Biochemist: The target is the Tyr recombinase domain of Staphylococcus aureus XerD: KLPDVLNVDEVLALLETPDLNKINGYRDRTMLELLYATGMRVSELIHLELENVNLIMGFVRVFGKGDKERIVPLGDAVIEYLTTYIETIRPQLLKKTVTEVLFLNMHGKPLSRQAIWKMIKQNGVKANIKKTLTPHTLRHSFATHLLENGADLRAVQEMLGHSDISTTQLYTHVSKSQIRKMYN

The starting nanobody, numbered sequentially like the target, is: EVKLVESGGGLVQPGGSLRLSCAASGFTIGGNLMGWYRQTPGKQRDLVADIFSARRIKYGDSVKGRFTISRDNTKNTVYLQMNSLKPEDTAVYYCARIHQFIFIKKVYWGQGTQVTVSS

Structure prediction before any mutation:
């Protein structure tokens, strides 16, 4: 019932799979890095715009349901991928398109949720990940890893943009189950 | 399996130079944040330098202008050129592959190589 959680080594294997020598490979690596580093939903990722990213101050503004904004800090690795993507990769994807959308397909248009899910599945196969991947696997892994490393539950809720108590209960349930298995 | 093997450490007089090498295996250093840290007994490991790309190189304040980090992707090797060495630079130097997210830092360390600066 609960989605599988990737351990850190599995996440790194997944993230490292795209071919950085290809334009779409670099874009895909950047999207994976951002998804894991922030826990944002795929639906939120595809709507990100250039102005939502502040690389100097190191954060991203994410707009969820009801246009509710949250600020998620970015680590150095994500900042580096985003910088290279914006400066060198994205211009090649734009063609003649004029848009503020951050992540573009090869035609200069926004990516679909299905395209990103397909990309995640394909890279999971290449990375030899045996666990079941879903569109939320990276988000669940992010939340779990933060909690395991001592992050406050309320801070995790804010980063994930929870306004729904049932989603919070799901993460709390997974954490308790994991702890009990350690004692058994 | 990720492995980092340092070499090039040793004893050198103040004002001298050393070049450290870190041979990486089990991954390609391109597209990874790679770095050098150093540690003296009883203290935490301090960042000396890290490199992601030609545009993204950082140095610790105490080594700016004296140390240069570089890499050779064809040899899968990271280098640290240390010039104008001071006794304060005496430490074990570790090569590192760094994955850093908000509250999570996963670092793959090498075995370390001793650098001693003494007259």
């Amino acid at each position: 019932k609960l989605p599988d959680v990737l351990n850190v080594d599995e996440v790194l294997a997944l993230l490292e799979t795209p071919d950085l020598n290809k334009i779409n490979g670099y874009r895909d690596r950047t999207m994976l890095e951002l998804l894991y580093a922030t826990g944002m939903r795929v639906s939120e990722l595809i709507h990100l715009e250039l102005e939502n990213v502040n690389l100097i101050m190191g954060f991203v503004r994410v707009f969820g349901k009801g246009d509710k904004e949250r600020i998620v800090p970015l680590g150095d690795a994500v900042i580096e991928y985003l910088t290279t993507y914006i400066e060198t990769i994205r211009p090649q994807l734009l063609k003649k398109t004029v848009t503020e959308v951050l992540f573009l397909n090869m035609h200069g248009k926004p990516l679909s949720r299905q395209a990103i899910w397909k990309m995640i599945k394909q890279n999971g196969v290449k990375a030899n990940i045996k666990k079941t991947l879903t569109p939320h696997t990276l988000r669940h892994s992010f939340a779990t890893h933060l909690l395991e490393n001592g992050a406050d539950l309320r801070a995790v809720q804010e980063m994930l943009g929870h306004s729904d108590i049932s989603t919070t209960q799901l993460y709390t349930h997974v954490s308790k189950s994991q702890i009990r298995k350690m004692y058994n | 399996e990720v492995k980092l093997v340092e070499s090039g450490g040793g004893l050198v007089q103040p004002g001298g130079s050393l070049r450290l090498s870190c041979a990486a295996s089990g991954f390609t250093i391109g597209g990874n944040l790679m770095g050098w840290y150093r540690q003296t007994p009883g203290k935490q490991r301090d960042l000396v330098a890290d490199i992601f790309s030609a545009r993204r190189i950082k140095y610790g304040d105490s080594v700016k202008g004296r140390f240069t980090i570089s890499r050779d992707n064809t040899k899968n090797t990271v280098y640290l050129q240390m010039n104008s060495l001071k006794p304060e630079d005496t430490a074990v130097y570790y090569c590192a592959r760094i994955h850093q997210f908000i509250f999570i830092k996963k670092v793959y360390w090498g075995q370390g190589t001793q650098v001693t600066v003494s007259s």

Structural biologist: All structures and binding outcomes here are computed predictions, untested by experiment.

Biochemist: The binder's K58, in CDR2, forms a salt bridge with target D76. Does K58D reduce binding?

Structural biologist: Yes, predicted binding falls, and no reliable pose emerges. Aspartate probably turns attraction into repulsion. The starting design remains the reference, our best so far.

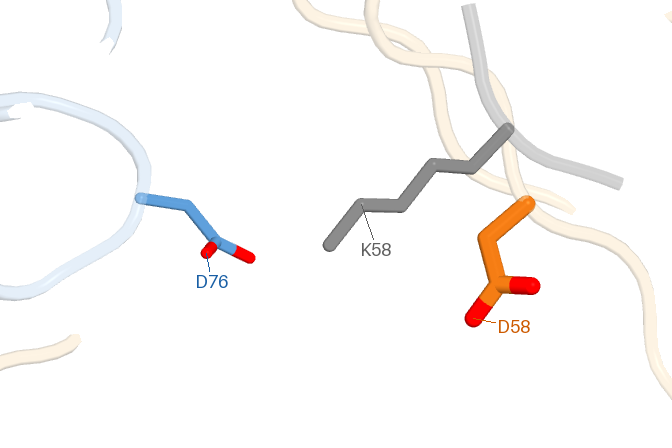
K58D beside target D76, with the old side chain gray, the new one orange and target residues blue. Here and below, any dashes link polar atoms that lie close in one sampled model; the description keeps to bonds found in a majority of the models.

Biochemist: Binder S53 grazes target E80, while I102 in CDR3 rests against target P73 and M159. Do S53Y and I102V strengthen the hold?

Structural biologist: No, modelled binding gets far weaker, with no dependable placement. Tyrosine may crowd the interface, or valine underfill it; their effects can't be separated.

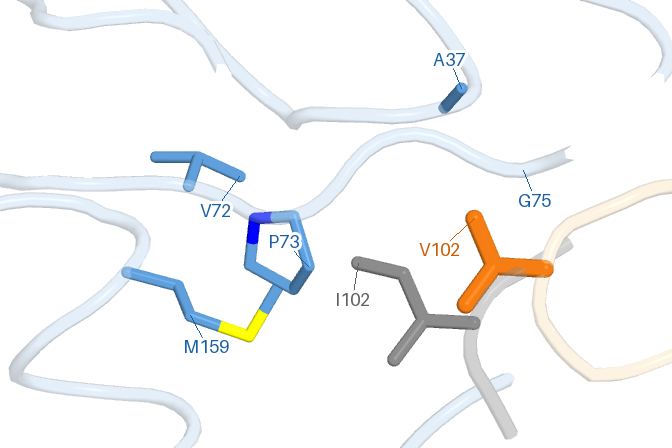
I102V with target A37, P73 and M159.

Biochemist: Binder F52 lies against E80 and Y81 on a target helix. How does F52K look?

Structural biologist: Very poor; predicted binding deteriorates sharply, and the pose is unresolved. Despite the nearby acid, lysine apparently can't replace the ring's packing.

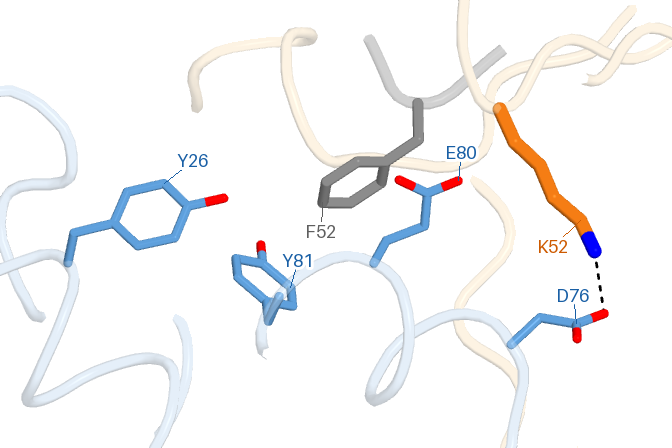
F52K with target E80 and Y81.

Biochemist: Binder R56 makes salt bridges with target D76 and E80. Does R56N reduce binding?

Structural biologist: Yes, it's predicted to, leaving no convincing pose. Neutral asparagine presumably forfeits the attraction to that acidic patch.

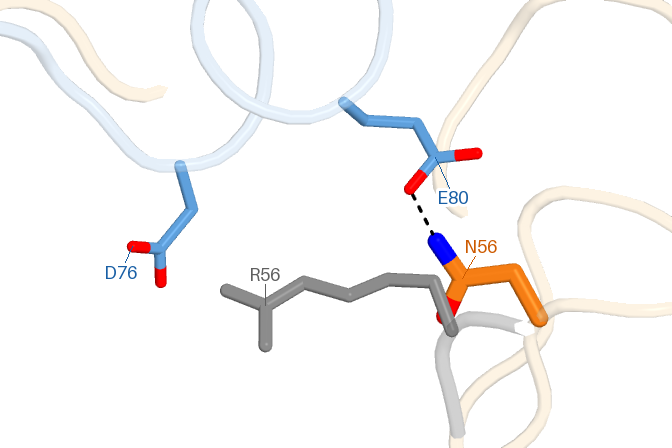
R56N with target D76 and E80.

Biochemist: Does R56N strengthen the hold when paired with I102F, replacing the isoleucine against target P73 and M159?

Structural biologist: No, computed binding stays near the reference, so neither is kept. N56 hydrogen-bonds to target E80, and F102 reaches target F142, L146, M159 and M182. Since R56N alone does harm, this hydrophobic packing probably compensates.

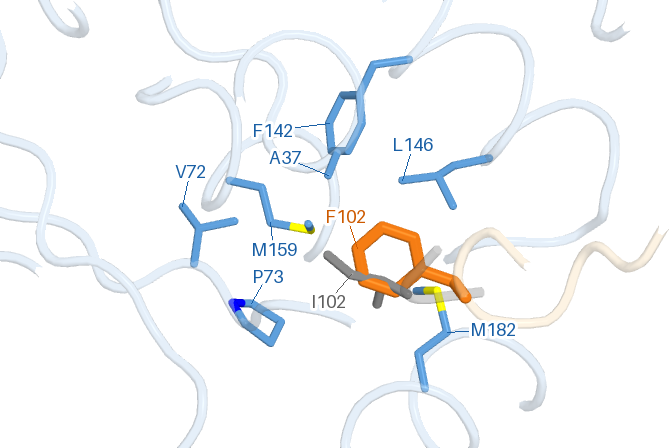
I102F with target F142, L146, M159 and M182.

Biochemist: Binder I104 touches the target's helical H145, L146 and N149. How does I104T look?

Structural biologist: Poor; expected binding deteriorates. Threonine retains only N149, and binder K106 loses its salt bridge with target D9. Contacts appear elsewhere, but a small polar residue seems ill suited to covering this helix.

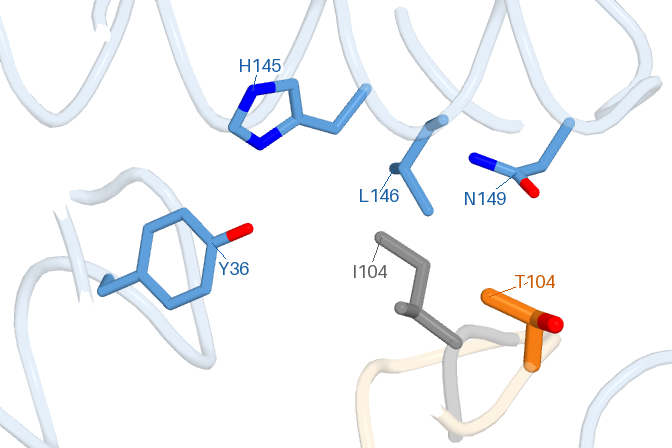
I104T with target H145, L146 and N149.

Biochemist: Back at the binder's ring against target E80 and Y81, does F52Y reduce binding?

Structural biologist: Yes, predicted binding drops, and placement becomes uncertain. With lysine also unfavorable, I infer this site prefers a wholly nonpolar side chain.

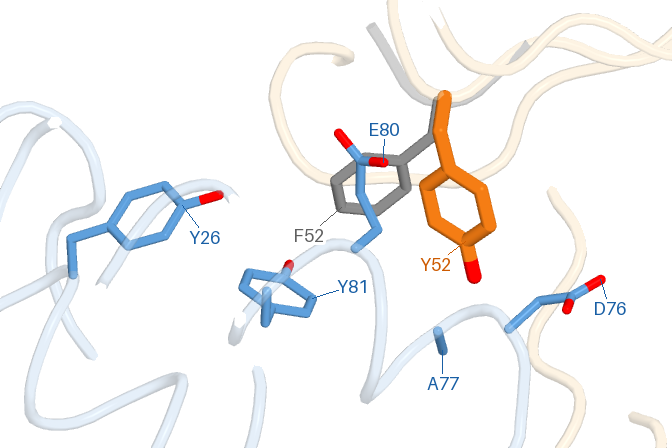
F52Y with target A77, E80 and Y81.

Biochemist: Binder H99, in CDR3, leans on target L12. Does H99F strengthen the hold?

Structural biologist: No, modelled binding stays roughly where it was. Phenylalanine touches target V8 as well as L12, but the extra contact brings no evident benefit, and the reference stands.

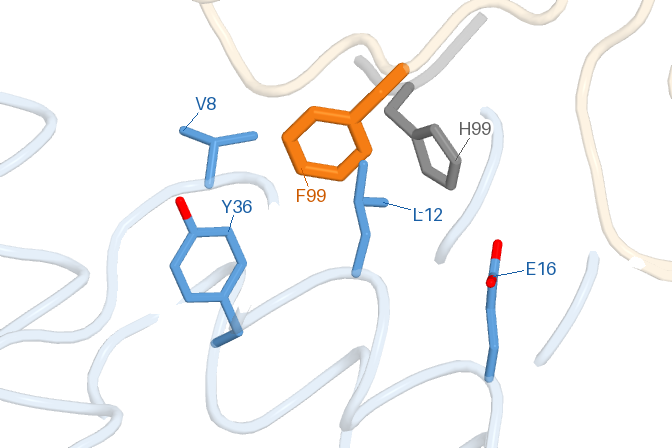
H99F with target V8 and L12.

Biochemist: Binder G30, in CDR1, brushes target L20, and F103 sits against target L146 and A151. How do G30R and F103L look?

Structural biologist: Promising: predicted binding improves, and this candidate becomes the reference. R30 lies along target L20 and hydrogen-bonds to N21, while L103 meets target A151 and M182. The binder's G31 backbone also bonds to target R29. Arginine's reach may help, but either substitution could be responsible.

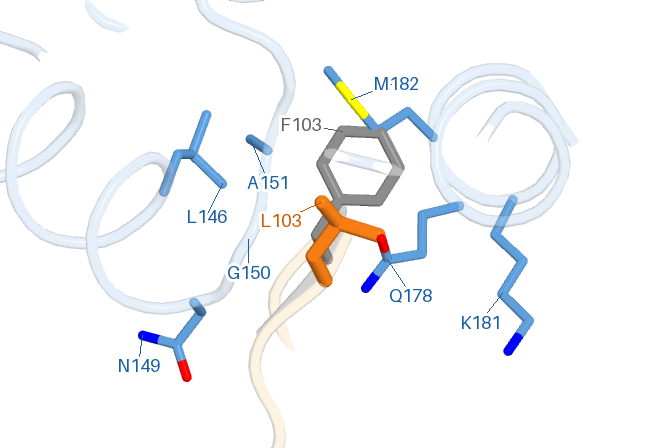
F103L with target L146, A151 and M182.

Biochemist: Now binder F52 touches target A77, E80 and Y81; S53 hydrogen-bonds to target E80; R56 pairs with target D76; and L103 meets target A151 and M182. Do F52V, S53K, R56N and L103F reduce binding?

Structural biologist: Yes, severely in the prediction, with no trustworthy pose. Losing both the CDR2 ring and the salt bridge is a plausible cause, though no substitution is isolated.

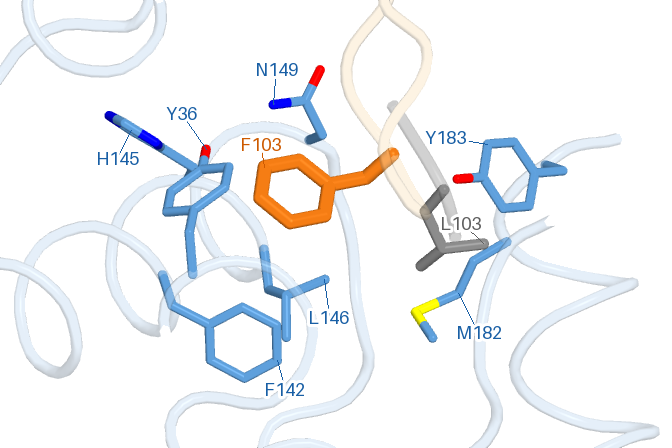
L103F with target F142, L146 and M182.

Biochemist: Binder A54 has no steady partner, while K106 touches target V8 and forms a salt bridge with D9. Do A54E and K106L strengthen the hold?

Structural biologist: No, computed binding weakens. The pose shifts, E54 finds no lasting contact, and L106 touches target V8 and Y183. Removing a positive charge and adding a negative one may suit this acidic surface poorly.

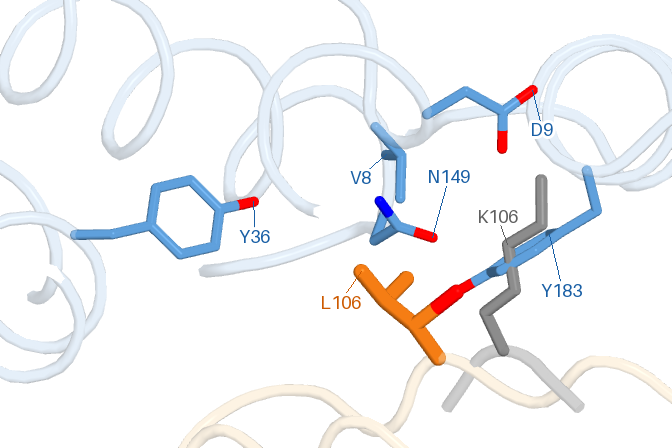
K106L with target V8, D9 and Y183.

Biochemist: Binder F101 rests on target Y36. How does F101I look?

Structural biologist: Unremarkable, with predicted binding about unchanged, so it isn't adopted. Isoleucine contacts target Y36 and A37, apparently an adequate hydrophobic stand-in for the ring.

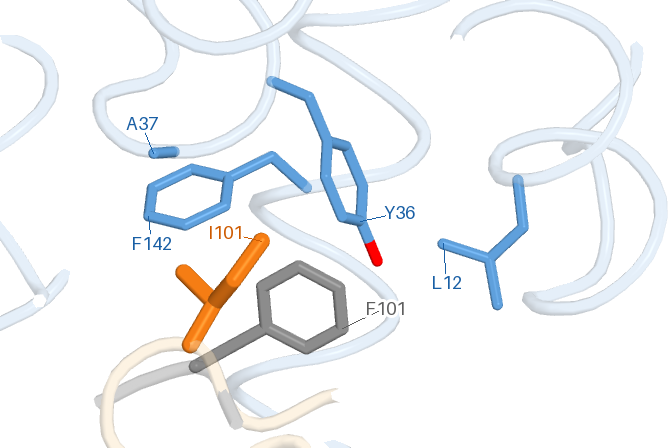
F101I with target Y36 and A37.

Biochemist: In the binder's CDR3, H99 touches target L12, Q100 has no steady partner, I102 meets target P73 and M182, and I104 covers target H145, L146 and N149. Do H99L, Q100E, I102G and I104F reduce binding?

Structural biologist: No, they increase predicted binding, giving a new reference with a shifted pose. L99 contacts target L12 and Y36. E100 hydrogen-bonds to the backbone of target D76 and A77, despite D76's like charge. G102 makes a backbone-to-backbone hydrogen bond with target A37, and F104 covers target L146, N149 and A151.

Glutamate may cap the start of the target helix, where backbone amides welcome negative charge, and glycine may let the loop settle differently. The gain belongs to the group, and comes despite binder K106 losing its salt bridge.

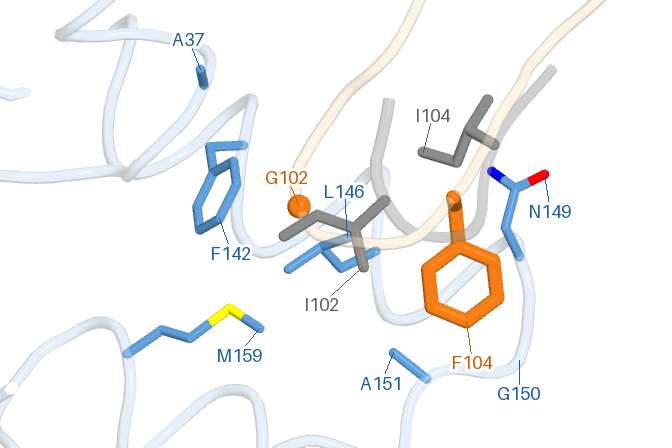
I104F and I102G with target A37, L146, N149 and A151.

Biochemist: In this reference, binder F101 touches target Y36, H145, L146 and N149. Does F101I strengthen the hold here?

Structural biologist: Yes, modelled binding strengthens, and the substitution is kept. I101 retains only target H145, and binder G102 loses its bond to target A37, so the contacts don't explain the gain. The earlier neutral result suggests the effect depends on the surrounding loop.

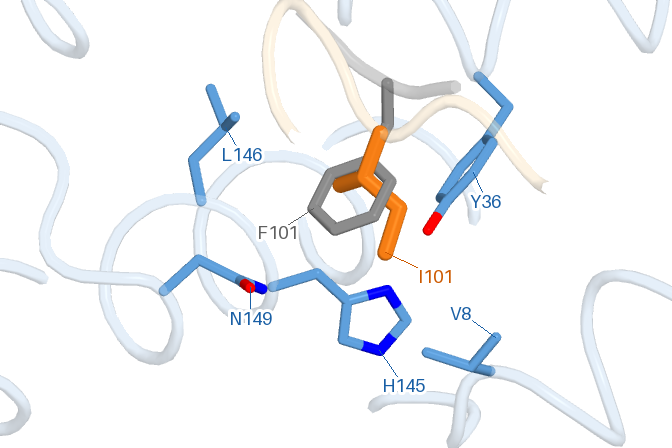
F101I with target Y36, H145, L146 and N149.

Biochemist: Binder F52 still meets target A77, E80 and Y81; G102 skims target A37, F142 and L146; L103 touches target P73; and Y108 hydrogen-bonds to target D9 and leans on L12. How do F52Y, G102W, L103G and Y108A look?

Structural biologist: Very poor; expected binding deteriorates greatly, without a credible pose. F52Y is unfavorable alone in the starting design, tryptophan may crowd the loop, and the other substitutions remove contacting side chains. Any could contribute.

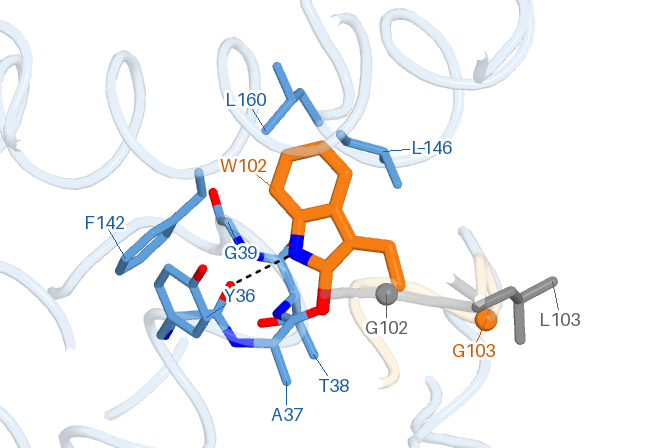
G102W and L103G with target A37, F142 and L146.

Biochemist: Binder R56 pairs with target D76, E100 bonds to the target backbone at D76 and A77, L103 touches target P73, and F104 covers target L146, N149 and A151. Do R56N, E100Q, L103G and F104I reduce binding?

Structural biologist: Yes, predicted binding falls steeply, and the placement is unclear. Giving up charged interactions and hydrophobic bulk together probably weakens several anchors at once.

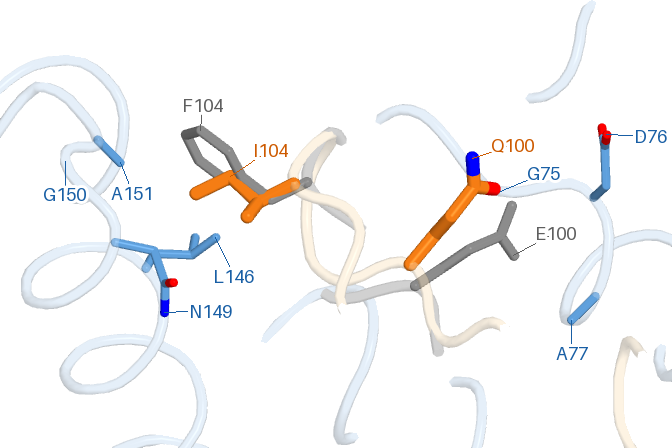
F104I and E100Q with target D76, A77, L146, N149 and A151.

Biochemist: Which candidate is best overall?

Structural biologist: The one carrying G30R, H99L, Q100E, F101I, I102G, F103L and I104F. Its interface is confidently modelled, and its predicted binding is far better than the starting design's: EVKLVESGGGLVQPGGSLRLSCAASGFTIRGNLMGWYRQTPGKQRDLVADIFSARRIKYGDSVKGRFTISRDNTKNTVYLQMNSLKPEDTAVYYCARILEIGLFKKVYWGQGTQVTVSS

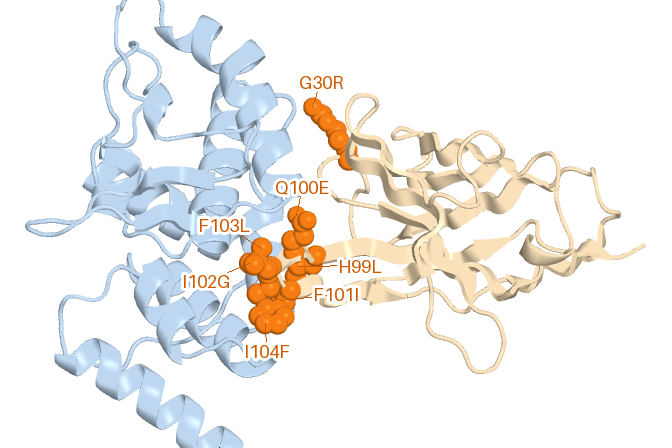
The final complex, with the target pale blue, the binder pale orange and side chains that differ from the start as orange spheres.

Biochemist: What does this target want from a binder?

Structural biologist: In CDR2, the predictions favor phenylalanine at 52 against target A77, E80 and Y81, and arginine at 56 beside target D76. In CDR3, they favor hydrophobic side chains: L99 on target L12, I101 on target H145, L103 on target P73 and F104 around target L146. These accompany glycine at 102 and glutamate at 100, which bonds to the target backbone. Binder R30, R97 and Y108 add polar links to target N21, E16 and D9, respectively. Much of this is supported only in combination.

The predictions argue against lysine or tyrosine at binder position 52, asparagine at 56 without compensation, aspartate at 58 and threonine at 104. They also caution that extra contacts alone needn't make a better design.